User: What surface does this antibody Fv cover on its target, a peptidylprolyl isomerase from Dothideomycetes?

Target: MGVEKQTINPGNGADKPKKGDDVTMEYTGYLFDSSAKDNKGKKFDSSVGRADFITKIGLGRVIKGWDEGILGNASQEGMSLGEKATLTISSDYGYGSRGFPGHIPPNSSLVFDVELKAINGKTA

Starting design: VH: QVELVQSGAEVKKPGESLKISCKGSGYTDYGNLTGWVRQAPGKGLEWMGIISTGSSYVRYSPSFQGQVTISADKSISTAYLQWSSLKASDTAMYYCARHKSIISPQIMVYWGQGTLVTVSS VL: DIALTQPASVSGSPGQSITISCTGTSSDIGDGYFVSWYQQHPGKAPKLMIYEDSIRPSGVSNRFSGSKSGNTASLTISGLQAEDEADYYCSSDDRWDITMVFGGGTKLTVL

Predicted starting complex, target first:
């Protein structure tokens, strides 16, 4: 239960976001599907081809899997500037039993490909 | 570049039906959430509701529940706002707006140019 | 029954800073809610100026800043310019229920 981060491309290792920072993310989100390649089922959202997604991190303004995947937790390091990663997120760290009608069914696990493109406007 | 193009201005009489459109272009259809906003002459903005692309899911403002129908046709990236019987009080500018994402669904980033609807005898 | 209260008008002189307030109840603006600000010039569609209380979208001047404390959100415009004369709307939404509401709007006059 929670979030597991798998690094695809390392970042610079030095610049890591802190709670309350503005992070700029590129992402693609999929429903978790163990029968699909890399567990990537139906795509439900993506910032690719649009403006990058900017949010304050660690404040519960996004799903918990993002807050803890990007900042890190006791079990894993957070992302560094320029890092690309895959976040696998259990439903309780996602949209829970409510889901998001029309997009995410109740109790769905999620897979996100993410890239940390900026911290407080600083790019890699 | 995302662009939202709304159908042209309408002049109608009370009791007539109307369906106005908001067509998106310039990117893929993933996660598209289209909202509708009303602005009566000289008045402020009023959120009417939101629809997810290709879904039967529609969320209405309580003030507009049962007053209008919001629908979409995913195959042409178009959302619709529809009245079965117009009233003079429906005279307003109607904007569509594309929301940022289901992660931030209430942030209206891209706006159409507006459709003026005039309902008078 | 969500209501966001804004002053009907504010004014300032070029080069000054002004602040537009947006006040609701704790169930309208408190923790877990997002506040956004929109600018609207006459005859034009609204433009997103601030979201998530304080984030500026790309292309919005750093003269615009947002903050939120308790049940009051604020839009501050520094270095006031004639083109800032417009109507300004706050909005608030429930993070988990996708409903939202706009404030009544504030007319900014640059004197």

Reply: It covers a hydrophobic pocket lined by target Tyr27, Phe53, Val62 and Phe112, the stretch from Ile54 to Arg61, and the loop carrying Phe100, Pro101 and His103. Heavy CDR-H3 reaches into the pocket. All structures and binding outcomes here are computed, not measured. Numbering is sequential along each chain, and residues not marked heavy or light are the target's.

User: Heavy Tyr30 touches Lys43 and Asp45, heavy Gly31 grazes Phe44, and heavy Ile102 nestles among Phe44, Phe100 and Ile104. Do Tyr30Thr, Gly31Val and Ile102Leu improve binding?

Reply: No, predicted binding is worse, so the starting design remains the current lead. The mutant has no reliable placement, leaving the cause unclear.

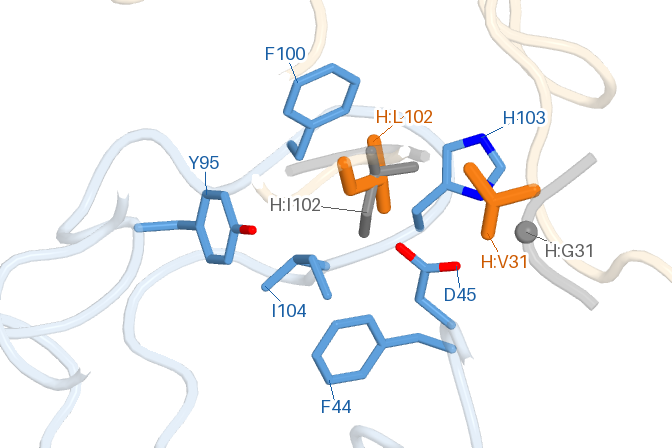
Heavy Ile102Leu and Gly31Val near Phe44 and His103, with old side chains gray, new ones orange and target residues blue. Each close-up shows one of several predicted models, with close polar atoms joined by dashes; the description keeps to bonds found in a majority of the models.

User: Heavy Leu33 grazes Phe100 and His103, heavy Ser52 touches His103, and heavy Tyr57 meets Pro101. Would Leu33Asp, Ser52Tyr and Tyr57Phe make a stronger or weaker candidate?

Reply: Stronger, by prediction, and this becomes the current lead. Heavy Asp33 hydrogen-bonds to His103, heavy Tyr52 lies against Phe100 and Pro101, and heavy Phe57 keeps the Pro101 contact. A polar partner for histidine and a ring against the loop's nonpolar face plausibly help together.

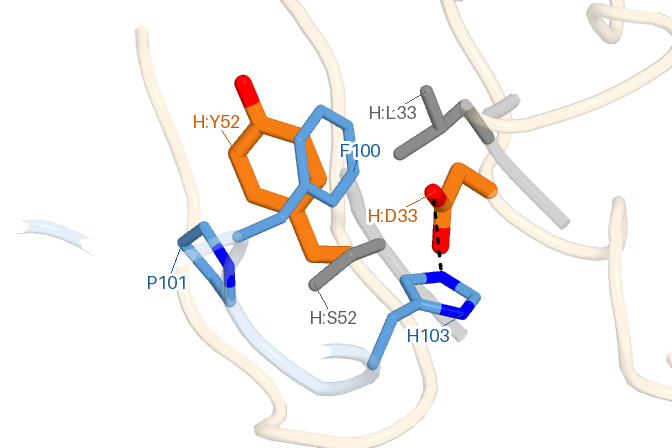
Heavy Ser52Tyr and Leu33Asp beside Phe100, Pro101 and His103, with the old binder overlaid on the new pose.

User: Heavy Tyr30 and Ile102 both contact Phe44 and Asp45, while light Tyr51 hydrogen-bonds to Ile54's backbone. What happens with heavy Tyr30Lys, heavy Ile102Asn and light Tyr51Val?

Reply: Predicted binding drops sharply, with no dependable pose. Polar replacements may spoil hydrophobic packing, and valine's side chain cannot supply that hydrogen bond.

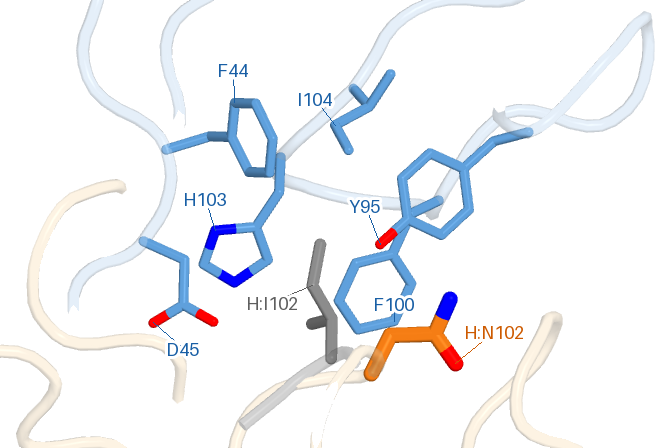
Heavy Ile102Asn among Phe44, Phe100 and Ile104.

User: Heavy Asp33 bonds to His103, heavy Lys100 contacts Arg50 and Ala51, and light Ile55 covers Asp22 and Ile54 through Lys56. Do heavy Asp33Gln, heavy Lys100Gln and light Ile55Thr help?

Reply: No, modelled binding is far worse. The pose is uncertain, and three separate patches change, so no single mutation takes the blame.

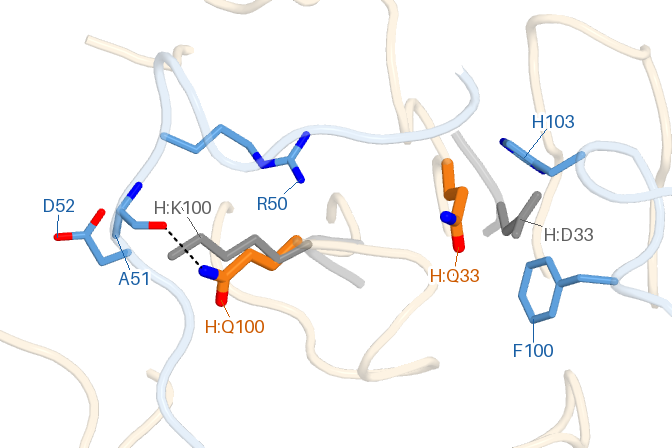
Heavy Lys100Gln and Asp33Gln with Arg50, Ala51 and His103.

User: Light Phe34 rests on Arg61, and light Ile98 on Phe100. Is a Phe34Trp, Ile98Phe mutant stronger or weaker?

Reply: Weaker, the prediction suggests. Both contacts persist and light Phe98 adds Pro101, but heavy Lys100 loses its packing against Arg50. These shifts do not clearly explain the decline.

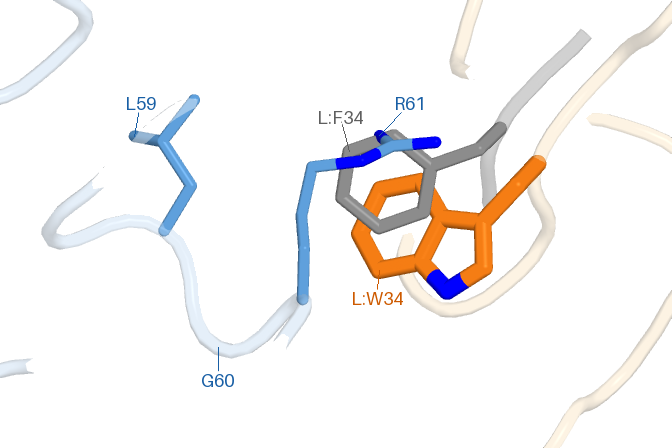
Light Phe34Trp beside Gly60 and Arg61.

User: Heavy Phe57 sits against Pro101, while light Asp53 has no steady partner. What do heavy Phe57Gly and light Asp53Ser do to binding?

Reply: It is expected to fall steeply, and no clear pose emerges. Glycine removes the ring covering Pro101 and may loosen CDR-H2.

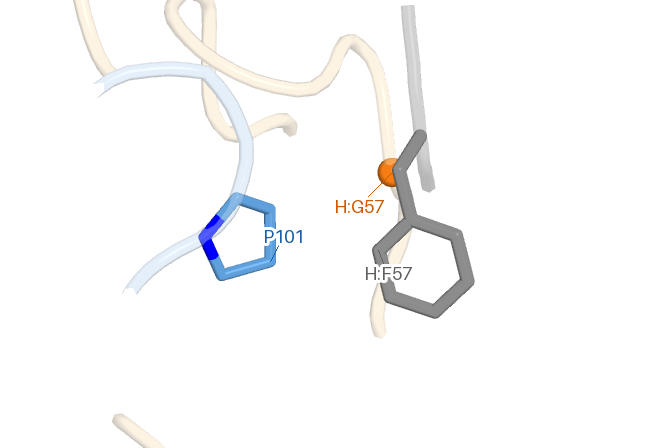
Heavy Phe57Gly near Pro101, with the mutant overlaid on the earlier pose.

User: Heavy Ser55 brushes Pro101 and Gly102, and heavy Ile103 contacts Tyr27, Phe53 and Phe112. Do Ser55Glu and Ile103Thr make it bind better?

Reply: No, it is predicted to bind much worse, without a settled placement. A smaller, polar threonine probably suits the aromatic pocket poorly, though the glutamate could contribute.

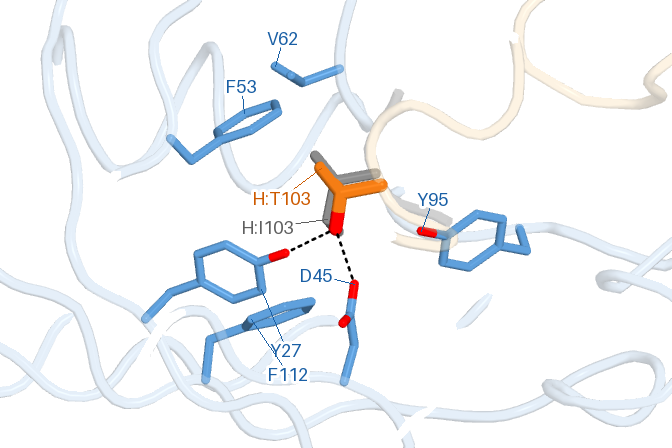
Heavy Ile103Thr among Tyr27, Phe53 and Phe112.

User: Heavy Tyr52 covers Phe100 and Pro101, heavy Lys100 meets Arg50 and Ala51, and heavy Ile103 occupies the pocket. Stronger or weaker with Tyr52Phe, Lys100Gln and Ile103Tyr?

Reply: Far weaker in the model, with no trustworthy contacts. Tyrosine may crowd the pocket, and glutamine may lose the lysine's hydrogen bond to Ala51's backbone.

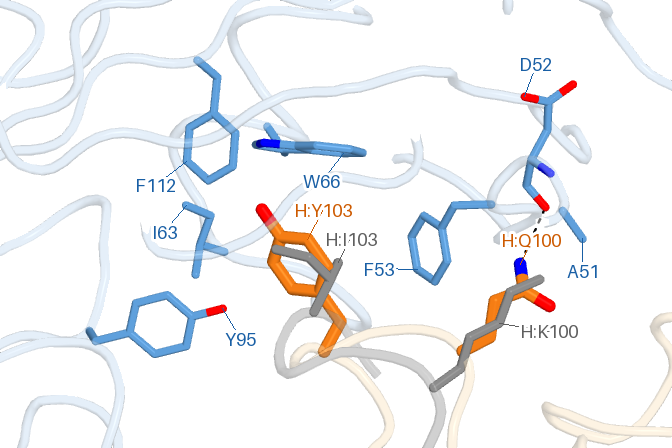
Heavy Ile103Tyr and Lys100Gln with Ala51, Phe53 and Trp66.

User: Heavy Asp29 has no lasting contact, and light Tyr51 bonds to Ile54's backbone. What happens with heavy Asp29Ser and light Tyr51Phe?

Reply: Computed binding goes down substantially. Heavy Ser29 stays unengaged, light Phe51 only skims Ile54, and heavy Lys100 stops packing against Arg50. The missing tyrosine hydroxyl is the likeliest cause, though it is not tested alone.

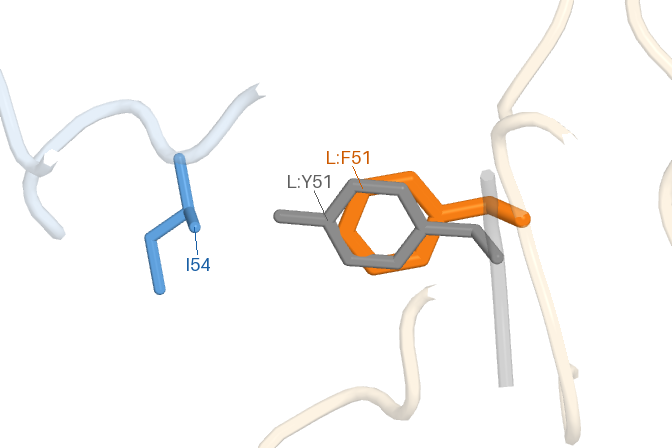
Light Tyr51Phe beside Ile54.

User: Heavy Ser104 touches Phe53, while heavy Val109 makes no steady contact. Do Ser104Gln and Val109Pro improve binding?

Reply: Yes, predicted binding rises, making this the current lead. Heavy Gln104 keeps Phe53 and hydrogen-bonds to Ile54's backbone. Heavy Ile103 gains Val62, although some packing on Arg50 and Asp45 disappears. Glutamine's longer reach probably helps, while heavy Pro109, still without a partner, may stiffen the loop.

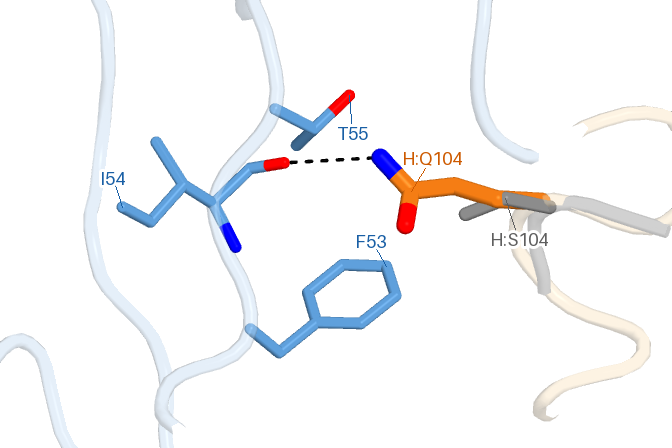
Heavy Ser104Gln beside Phe53, Ile54 and Thr55.

User: Heavy Gly54 grazes Gly102, light Ile55 lies along Ile54 through Lys56, and light Trp96 touches Ile63. Would heavy Gly54Ser with light Ile55Trp and Trp96Ile be stronger or weaker?

Reply: Much weaker, as modelled, and its placement is unresolved. Tryptophan may be too bulky against that strand, but either other mutation could matter.

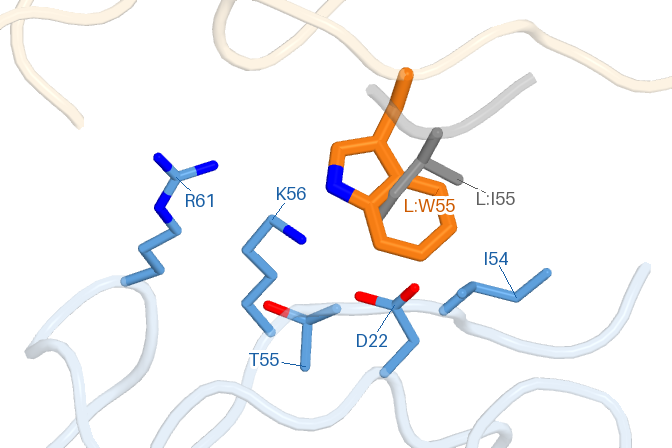
Light Ile55Trp near Asp22, Ile54 and Lys56.

User: Heavy Phe57 meets Pro101, heavy Ile102 touches Phe44, Phe100, His103 and Ile104, and light Arg95 contacts Gly60. What follows from heavy Phe57Tyr, heavy Ile102Val and light Arg95Trp?

Reply: Predicted binding stays about level, so the current lead stands. Heavy Tyr57 keeps Pro101, heavy Val102 trades Ile104 for Asp45, and light Trp95 leans on Arg61. The conservative heavy-chain mutations seem to preserve most packing.

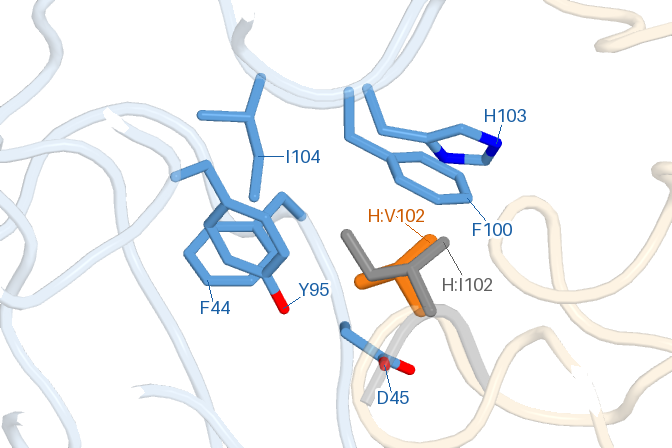
Heavy Ile102Val among Phe44, Asp45 and Ile104.

User: Heavy Ile103 now also reaches Trp66 in the pocket, light Ile55 covers the Ile54 strand, and light Arg95 touches Gly60. Do heavy Ile103Trp, light Ile55Asn and light Arg95Glu help?

Reply: No, computed binding is far poorer, with no convincing pose. Tryptophan may overfill the pocket, and asparagine may weaken packing on the strand.

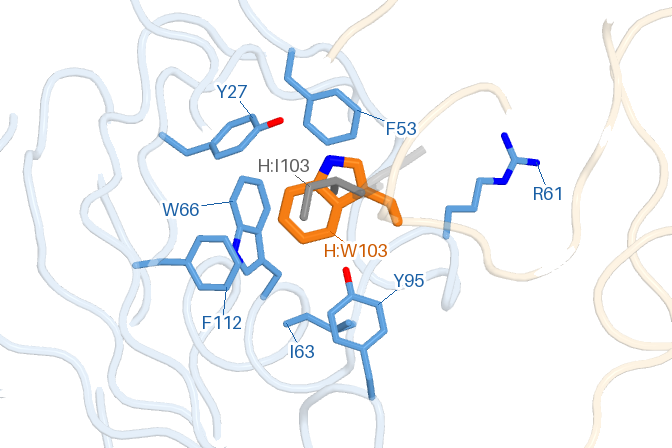
Heavy Ile103Trp among Tyr27, Phe53 and Trp66.

User: Heavy Tyr52 and Pro105 both touch Phe100, and heavy Arg59 sits near the similarly charged Arg98. What happens with Tyr52Val, Arg59Ala and Pro105Leu?

Reply: Binding is predicted to drop greatly. Heavy Val52 shifts to Gly102 and His103, heavy Ala59 and Leu105 lack steady contacts, and hydrogen bonds from heavy Ile102 to Tyr95 and light Tyr51 to Ile54 vanish. Lost packing on Phe100 probably outweighs any relief of charge repulsion.

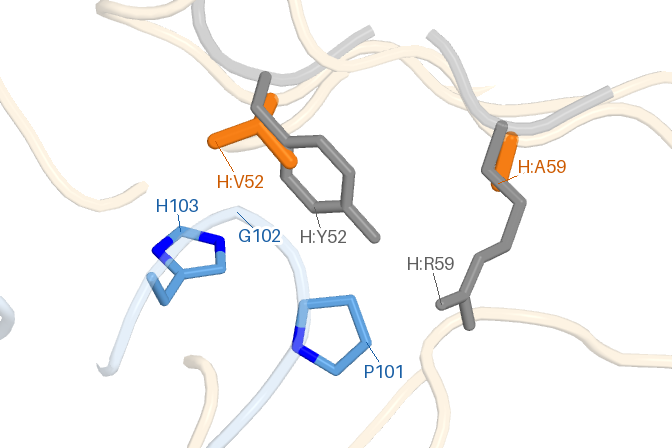
Heavy Tyr52Val and Arg59Ala with Pro101, Gly102 and His103, the old binder overlaid on the new pose.

User: Heavy Gly31 has no steady partner, heavy Ile103 sits in the aromatic pocket, and light Phe34 touches Arg61. Stronger or weaker with heavy Gly31Val, heavy Ile103Leu and light Phe34Val?

Reply: Stronger, the model suggests, so this becomes the current lead. Heavy Leu103 keeps the aromatic contacts and exchanges Val62 for Ile63, heavy Val31 brushes Asp45 and His103, and light Val34 retains Arg61. Heavy His99 and Ser101 gain packing on Phe100 and Phe53, respectively. Leucine's shape may seat the loop better, though its effect is not isolated.

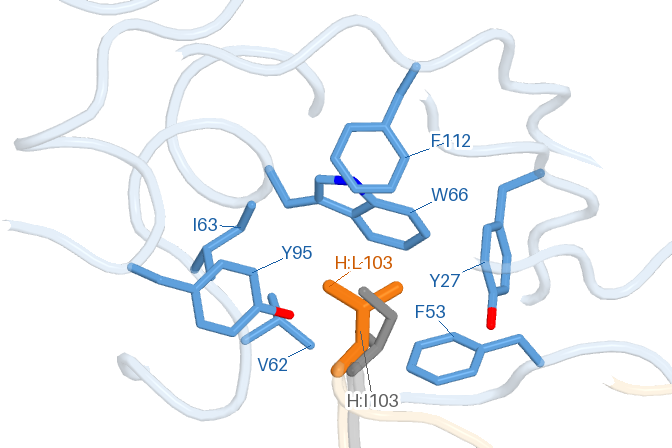
Heavy Ile103Leu among Phe53, Val62, Ile63 and Trp66.

User: Which design is best overall, and what does this target want?

Reply: The current lead, predicted to bind far better than the start. It carries heavy Gly31Val, Leu33Asp, Ser52Tyr, Tyr57Phe, Ile103Leu, Ser104Gln and Val109Pro, plus light Phe34Val.

Final design: VH: QVELVQSGAEVKKPGESLKISCKGSGYTDYVNDTGWVRQAPGKGLEWMGIIYTGSSFVRYSPSFQGQVTISADKSISTAYLQWSSLKASDTAMYYCARHKSILQPQIMPYWGQGTLVTVSS VL: DIALTQPASVSGSPGQSITISCTGTSSDIGDGYVVSWYQQHPGKAPKLMIYEDSIRPSGVSNRFSGSKSGNTASLTISGLQAEDEADYYCSSDDRWDITMVFGGGTKLTVL

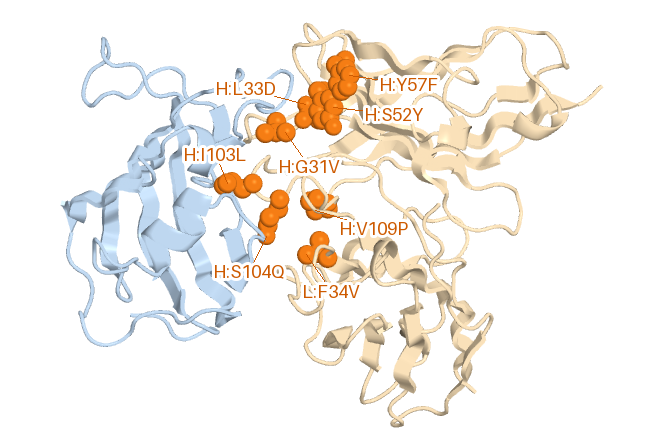
The final complex, with the target pale blue, the binder pale orange and mutated side chains as orange spheres.

The predictions favor an aliphatic CDR-H3 tip, with leucine at heavy 103 in the pocket and isoleucine, or perhaps valine, at heavy 102 against Phe44 and Phe100. Around Phe100 and Pro101, they favor aromatic rings at heavy 52 and 57 and proline at heavy 105. Heavy Tyr30 and light Ile55 pack the flanks. The favored hydrogen bonds join heavy Asp33 to His103, and heavy Gln104 and light Tyr51 to Ile54's backbone.

Because the mutations come in groups, individual preferences remain inferences. The predictions argue against polar residues at heavy 102 or 103, large aromatics in the pocket, uncovering Phe100 and Pro101, and removing the hydroxyl of light Tyr51.